The surface this nanobody covers on its target, a tautomerase family protein, consists mainly of a helix rich in charged and polar side chains and the loop that follows it, where histidine, proline and phenylalanine offer rings to pack against.

The target sequence is: MPMTHVSMRKGQPAAFRAAVLEAIHESLQKSLDVHPEAFFMTISEHEDANFHANMTYPFVRSPNLLLIQITLTAGRSTGDKQRFYRNLVARLEAGSGIKPADVFINLIEVASENWSPGNGLPIATALQPDAAHGPG

The starting nanobody is: EVQLVESGGGLVQPGGSLTLSCAASGFTFSDYNMAWYRQAPGKKRELVAYIYKTGDTWYMKSVKGRFTISRDNAKNSVYLQMNSLRAEDTAVYYCAAKYIPTLISYWGQGTLVTVSS

A model of the two together, with the target as the first chain:
């Protein structure tokens, strides 16, 4: 159950933003076996004065730099995460033309007990077939 | 203008096989992810199998190894091969088309699969 925040500079067209989200969604499913319906993603667009990122460290970048933060349930191997980084960068380049040096990825692993996707339910209960009930 | 038309449902004995088909029209089929959902009486609709436009697949746990989703972009069609059918697979099966960039979903009318002795 991932939750995704993408930060970018203001001014990218809707088609570009849609391509970024599609690449993230496909990469999460392909590399980390995320359920196809488990997509919860936002994009924050920032004025230049509010986007303070080094353009030459550790790589030379462009104004198209994406800061991609994904919170996911714990338990994936280091190898799976490394394949995810490669897959996501490749899909972003293919789908939107973003260069590899412009993709900054941060994964935050969180124990299953720290997820409540709705109705005040813990994630294990919320994903049960009859989980139409609210908290309690 | 958009249509998804399922076919291939019917009555089958436990352990039997069926192939469901879904013919699509009114949109650019190769740009869409495709899926089969099912709904049994008194239950919520559930995702059974999903196929991305890239060809990558996903299956719900109870059908993995028994069901196979496939697509034929030349025929604008998606298929569900259902083997080793069980009584719990009895449901109305729905074809769905999903366009992730704009979150558009299209749905078929459903085809009934009954697994019974």
């Amino acid at each position: 159950m991932p939750m995704t925040h993408v930060s970018m500079r203001k001014g990218q067209p809707a088609a570009f933003r849609a391509a970024v989200l599609e690449a993230i969604h496909e990469s999460l499913q392909k590399s980390l076996d995320v359920h196809p319906e488990a997509f919860f993603m936002t994009i924050s667009e920032h004025e230049d004065a509010n986007f303070h990122a080094n353009m030459t460290y550790p790589f030379v970048r462009s104004p198209n730099l994406l800061l991609i933060q994904i919170t996911l349930t714990a338990g994936r191997s280091t190898g799976d995460k490394q394949r995810f980084y490669r897959n996501l960068v490749a899909r972003l380049e293919a789908g939107s033309g973003i260069k590899p040096a412009d993709v900054f990825i941060n994964l935050i692993e969180v124990a299953s007990e720290n997820w409540s996707p709705g109705n005040g339910l813990p994630i294990a209960t919320a994903l049960q077939p009859d989980a139409a009930h609210g908290p309690g | 203008e958009v249509q998804l038309v399922e076919s291939g449902g019917g009555l089958v004995q436990p352990g039997g096989s069926l192939t469901l088909s879904c013919a699509a029209s009114g949109f650019t089929f190769s740009d869409y992810n495709m899926a089969w959902y099912r709904q049994a009486p008194g239950k919520k609709r559930e995702l059974v199998a999903y196929i991305y436009k890239t060809g990558d697949t996903w299956y719900m746990k109870s059908v993995k190894g028994r069901f196979t989703i496939s697509r034929d972009n030349a025929k604008n069609s998606v298929y569900l091969q259902m083997n080793s059918l069980r009584a719990e697979d009895t449901a109305v099966y729905y074809c769905a088309a999903k366009y992730i960039p704009t979150l558009i979903s299209y749905w078929g009318q459903g085809t009934l699969v009954t697994v019974s002795s």

All structures and effects on binding described here are a model's predictions, plausible perhaps, but not measured. Residues are numbered sequentially along each chain, without an antibody numbering scheme. Target residues are labelled as such, and all others belong to the nanobody. Each trial alters the current lead, the best design so far, and is compared with it.

Trial 1 makes the change W58S in CDR2, where the tryptophan lies against H35 and P36 of the target loop. The variant ranks far lower, and the model cannot place it on the target with confidence. Serine probably offers too little surface to replace the broad indole ring.

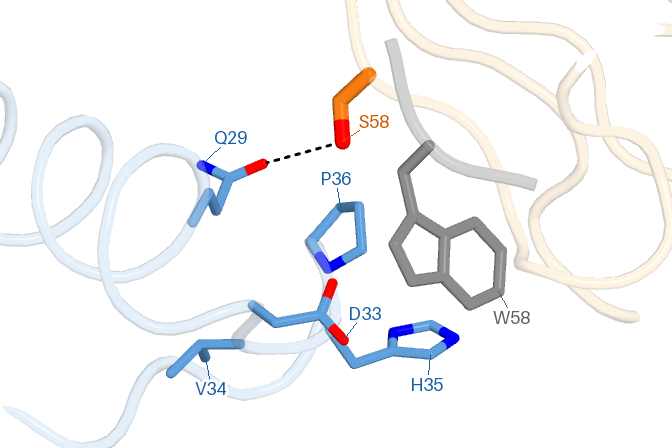
W58S near target Q29, D33, V34, H35 and P36, with the old side chain gray, the new one orange and target residues blue. Here and below, any dashes link polar atoms that lie close in one sampled model; the text goes by what most predictions agree on, which may be fewer bonds.

Trial 2 combines Y52T in CDR2 with I100Y in CDR3. Y52 hydrogen-bonds to target H25 and rests on target H25, E26 and Q29, while I100 touches the same histidine. The pair is predicted to impair binding. No reliable pose emerges, and either lost helix coverage at 52 or crowding at 100 could be responsible.

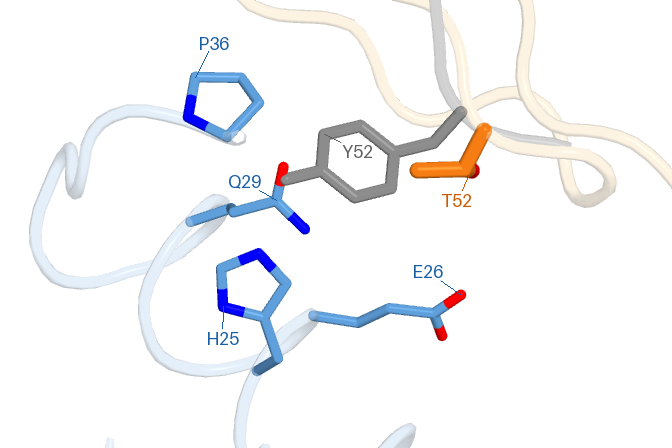
Y52T beside target H25, E26, Q29 and P36.

Trial 3 pairs D56Y with W58I. D56, in CDR2, forms salt bridges with target K30 and R91, and W58 covers target H35 and P36. This variant is predicted to destabilize the complex severely, and its placement is uncertain. It gives up both a charge and a large ring, so neither change can take the blame alone.

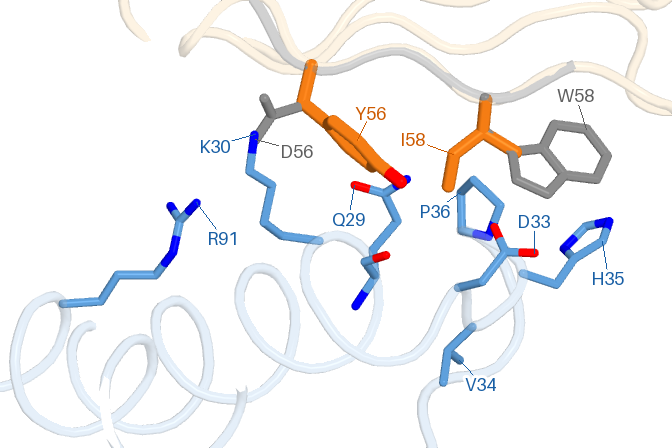
W58I and D56Y, laid onto the earlier design's pose, with target Q29, K30, H35, P36 and R91.

Trial 4 tests Y52N alone, replacing the ring that lies across target H25, E26 and Q29. The change is expected to hurt badly. The model settles on no clear pose, but a likely reason is that asparagine, although able to form hydrogen bonds, is too short and polar to cover this part of the helix.

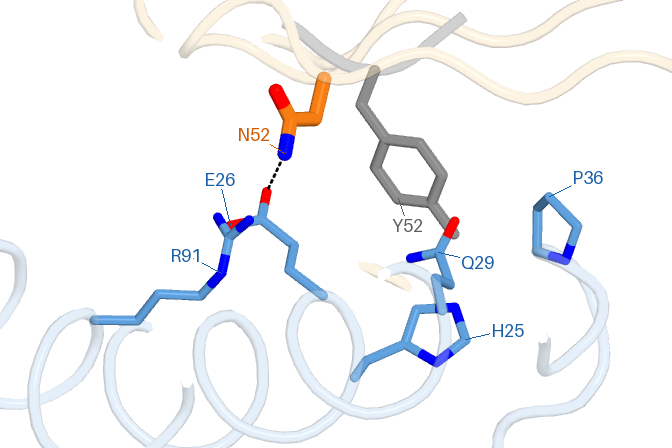
Y52N with target H25, E26, Q29, P36 and R91.

Trial 5 exchanges the same helix-facing tyrosine for a smaller ring through Y52H. It ranks far lower and also lacks a dependable pose. Aromatic character alone seems insufficient, perhaps because imidazole is too polar for the site.

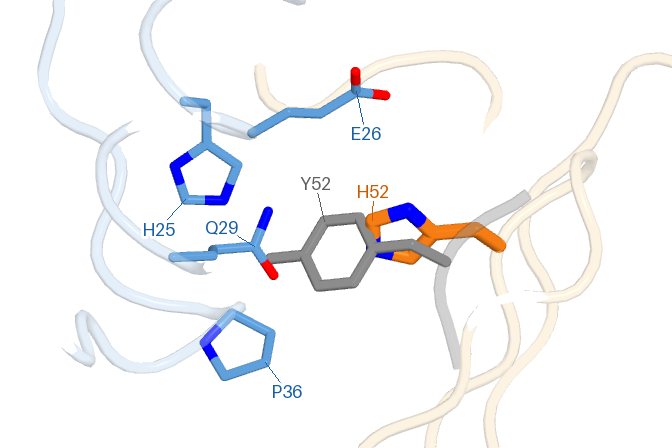
Y52H next to target H25, E26, Q29 and P36.

Trial 6 joins Y52N to W58Y, altering the contacts with the target's helix and loop together. The combination is predicted to be very damaging, and no trustworthy arrangement results. Since Y52N is already so costly alone, this says little about whether tyrosine can stand in for W58.

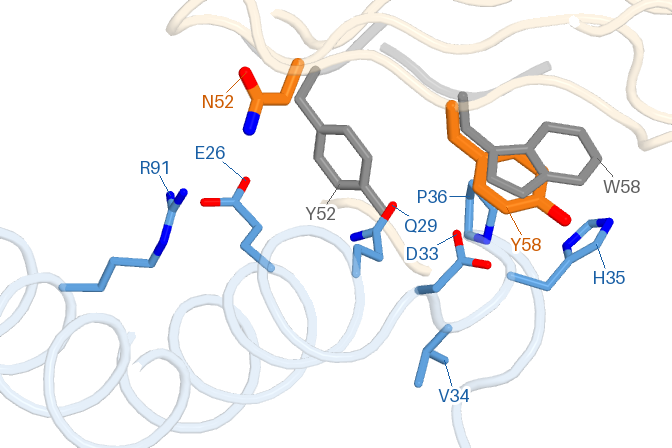
W58Y and Y52N among target E26, Q29, H35, P36 and R91.

Trial 7 introduces I104K at a CDR3 position that has no consistent contact with the target. The variant ranks higher and replaces the starting design as the current lead. The lysine finds no lasting partner either, and the hydrogen bond from Y52 to target H25 disappears, so the contacts do not explain the gain.

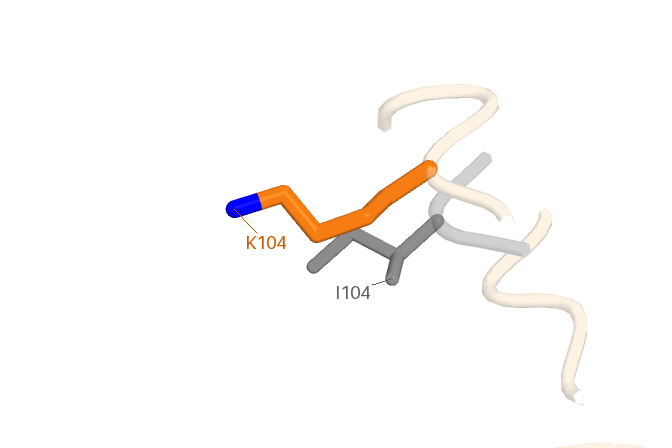
I104K, with no target residue close enough to be drawn.

Trial 8 makes the CDR2 changes Y50L and W58N. In the current lead, Y50 touches target H25 and P36, and W58 spans target Q29, H35 and P36. Together the changes are predicted to impair binding greatly, leaving the pose unresolved. Removing both rings around target P36 plausibly undoes the packing there, though their shares cannot be separated.

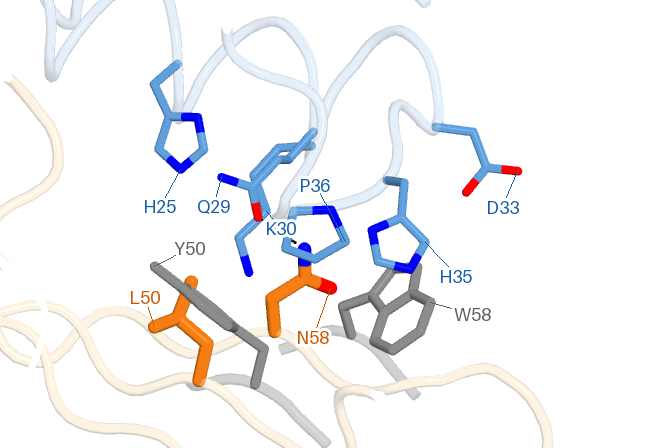
W58N and Y50L with target H25, Q29, K30, D33, H35 and P36.

Trial 9 tries Y52L, at the tyrosine that still rests on target H25, E26 and Q29. The change is predicted to be advantageous and is carried forward. Leucine keeps the contacts with target E26 and Q29 but leaves target H25, which now hydrogen-bonds to Y50. Meanwhile, K53 moves its salt bridge from target E22 to target E26. Set beside asparagine and histidine, leucine suggests that position 52 needs nonpolar bulk more than it needs a ring or a hydrogen bond. Even polar target residues have carbon-rich stems on which such a side chain can lie.

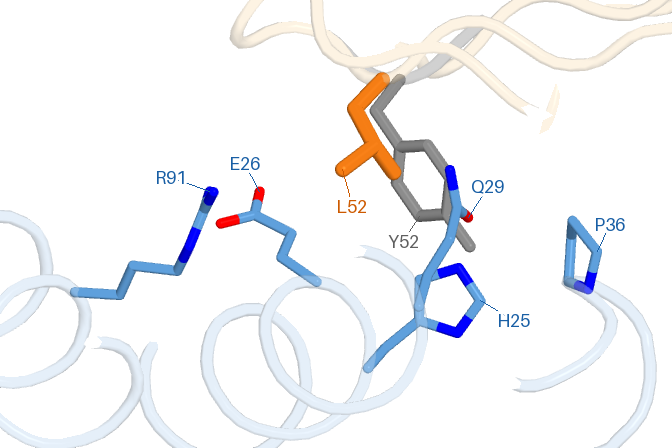
Y52L beside target H25, E26, Q29, P36 and R91.

Trial 10 places P101W in CDR3, where the proline nestles against target A18 and E22. The result ranks far below the current lead and has no convincing pose. Tryptophan may be too large for this close approach to the helix, and losing proline's rigidity may also reshape CDR3.

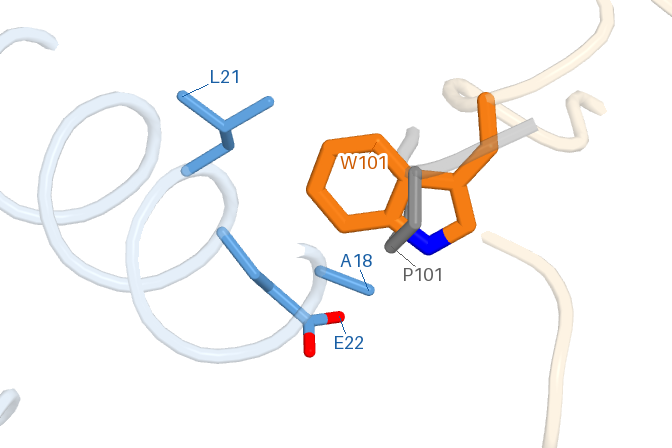
P101W near target A18, L21 and E22.

Trial 11 makes D31H in CDR1, at an aspartate that only grazes target E22. The change is predicted to be tolerated, ranking about the same, and is not kept. Histidine brushes that glutamate just as lightly, so the position is probably too peripheral for its charge to matter much.

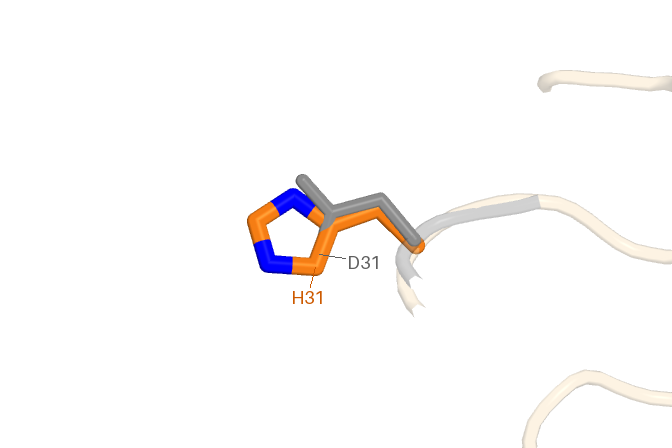
D31H, with no target residue near enough to appear.

Trial 12 combines L52Y with T57I in CDR2. L52 lies on target E26 and Q29, whereas T57 hardly reaches target Q29. The pair is expected to hurt. Tyrosine regains contact with target H25, and I57 stays as marginal as the threonine. K53 returns to target E22, Y50 loses its hydrogen bond to target H25, and D56 no longer packs against target K30. Undoing the favorable change of trial 9 may be enough to explain the drop, so the role of T57I is unclear.

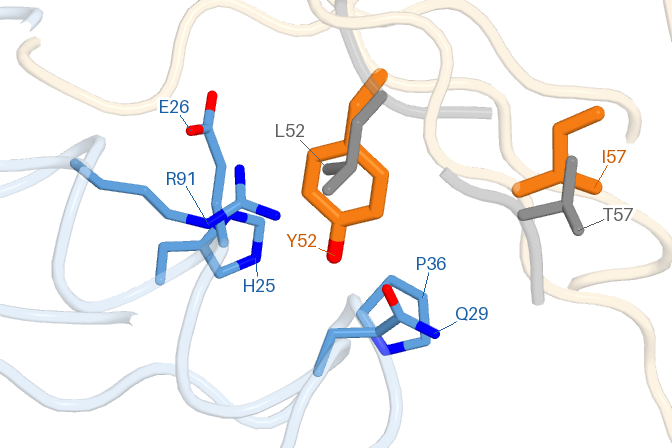
L52Y and T57I with target H25, E26, Q29, P36 and R91.

Trial 13 couples L52Y with D56N, replacing the leucine on target E26 and Q29 and the aspartate that pairs with target K30 and R91. This variant is predicted to stabilize the complex and becomes the current lead. N56 gives up the salt bridges and hydrogen-bonds to target Q29. Y52 again covers the helix and hydrogen-bonds to target H25, while Y50 trades its bond to that histidine for packing. T54 gains a hydrogen bond to target E26, and K53 switches back to target E22.

Only D56N separates this design from the lead of trial 7, which it outranks, so that change earns credit when position 52 is tyrosine. Exposed salt bridges often contribute little because water competes for the charges, and a neutral amide may let CDR2 settle into a better set of hydrogen bonds.

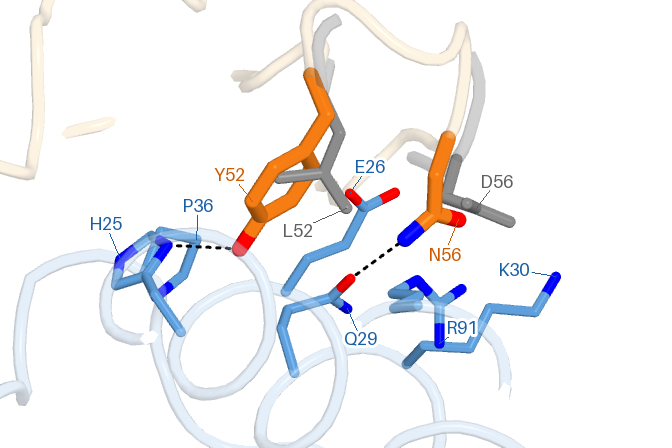
L52Y and D56N with target H25, E26, Q29, K30, P36 and R91.

Trial 14 applies T54N and N56D to the CDR2 residues that hydrogen-bond to target E26 and Q29, respectively. The variant ranks much lower. D56 recovers the salt bridges with target K30 and R91, but both hydrogen bonds are gone, and N54 only skims target E26 and R91. Y50 also loses contact with target H25, as does W58 with target Q29. The restored charge pairs apparently cannot make up for a looser fit along the helix, to which both changes may contribute.

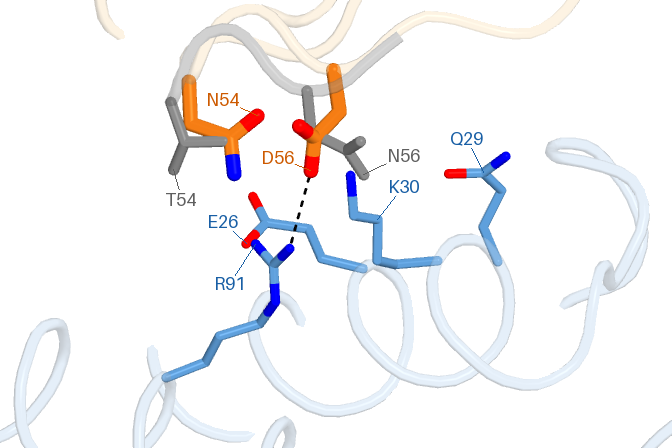
N56D and T54N near target E26, Q29, K30 and R91.

Trial 15 tests Y50N, at the tyrosine that reaches both target H25 and P36. It is predicted to impair binding and is set aside. Asparagine keeps only the contact with target P36, which suggests that a larger side chain is needed to span the helix and the loop.

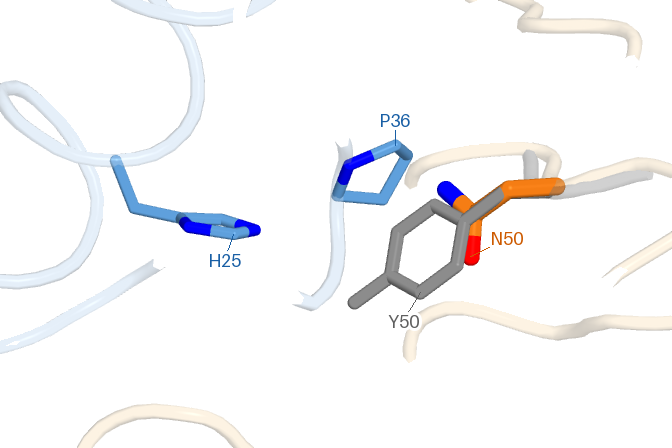
Y50N beside target H25 and P36.

The best design overall is that of trial 13. It differs from the start by D56N and I104K, ranks far higher, and has a confidently predicted interface.

Its sequence is: EVQLVESGGGLVQPGGSLTLSCAASGFTFSDYNMAWYRQAPGKKRELVAYIYKTGNTWYMKSVKGRFTISRDNAKNSVYLQMNSLRAEDTAVYYCAAKYIPTLKSYWGQGTLVTVSS

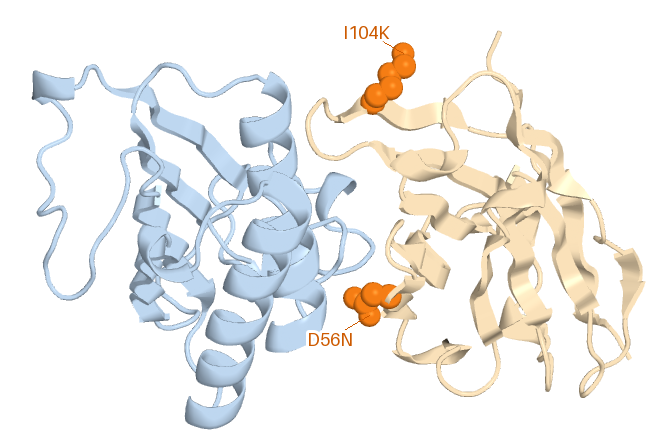
The whole final complex, with the target pale blue, the nanobody pale orange and its changed side chains, N56 and K104, as orange spheres.

The predictions favor a binder whose CDR2 lays large side chains across the target's helix and loop: tryptophan at 58 over target Q29, H35 and P36, tyrosine at 50 between target H25 and P36, and tyrosine or leucine at 52 on the helix. Around these they favor well-placed polar partners, with N56 bonding to target Q29, T54 to target E26 and K53 pairing with target E22. In CDR3, compact P101 sits against target A18 and E22, I100 and L103 meet target F39, and lysine is preferred to isoleucine at 104 for no evident structural reason. Framework residues Y37 and L47 also meet the target loop, though no trial tests them.

The same predictions argue against small or strongly polar replacements at 50, 52 and 58, against a bulky ring at 101, and against keeping an aspartate at 56 merely because it forms salt bridges.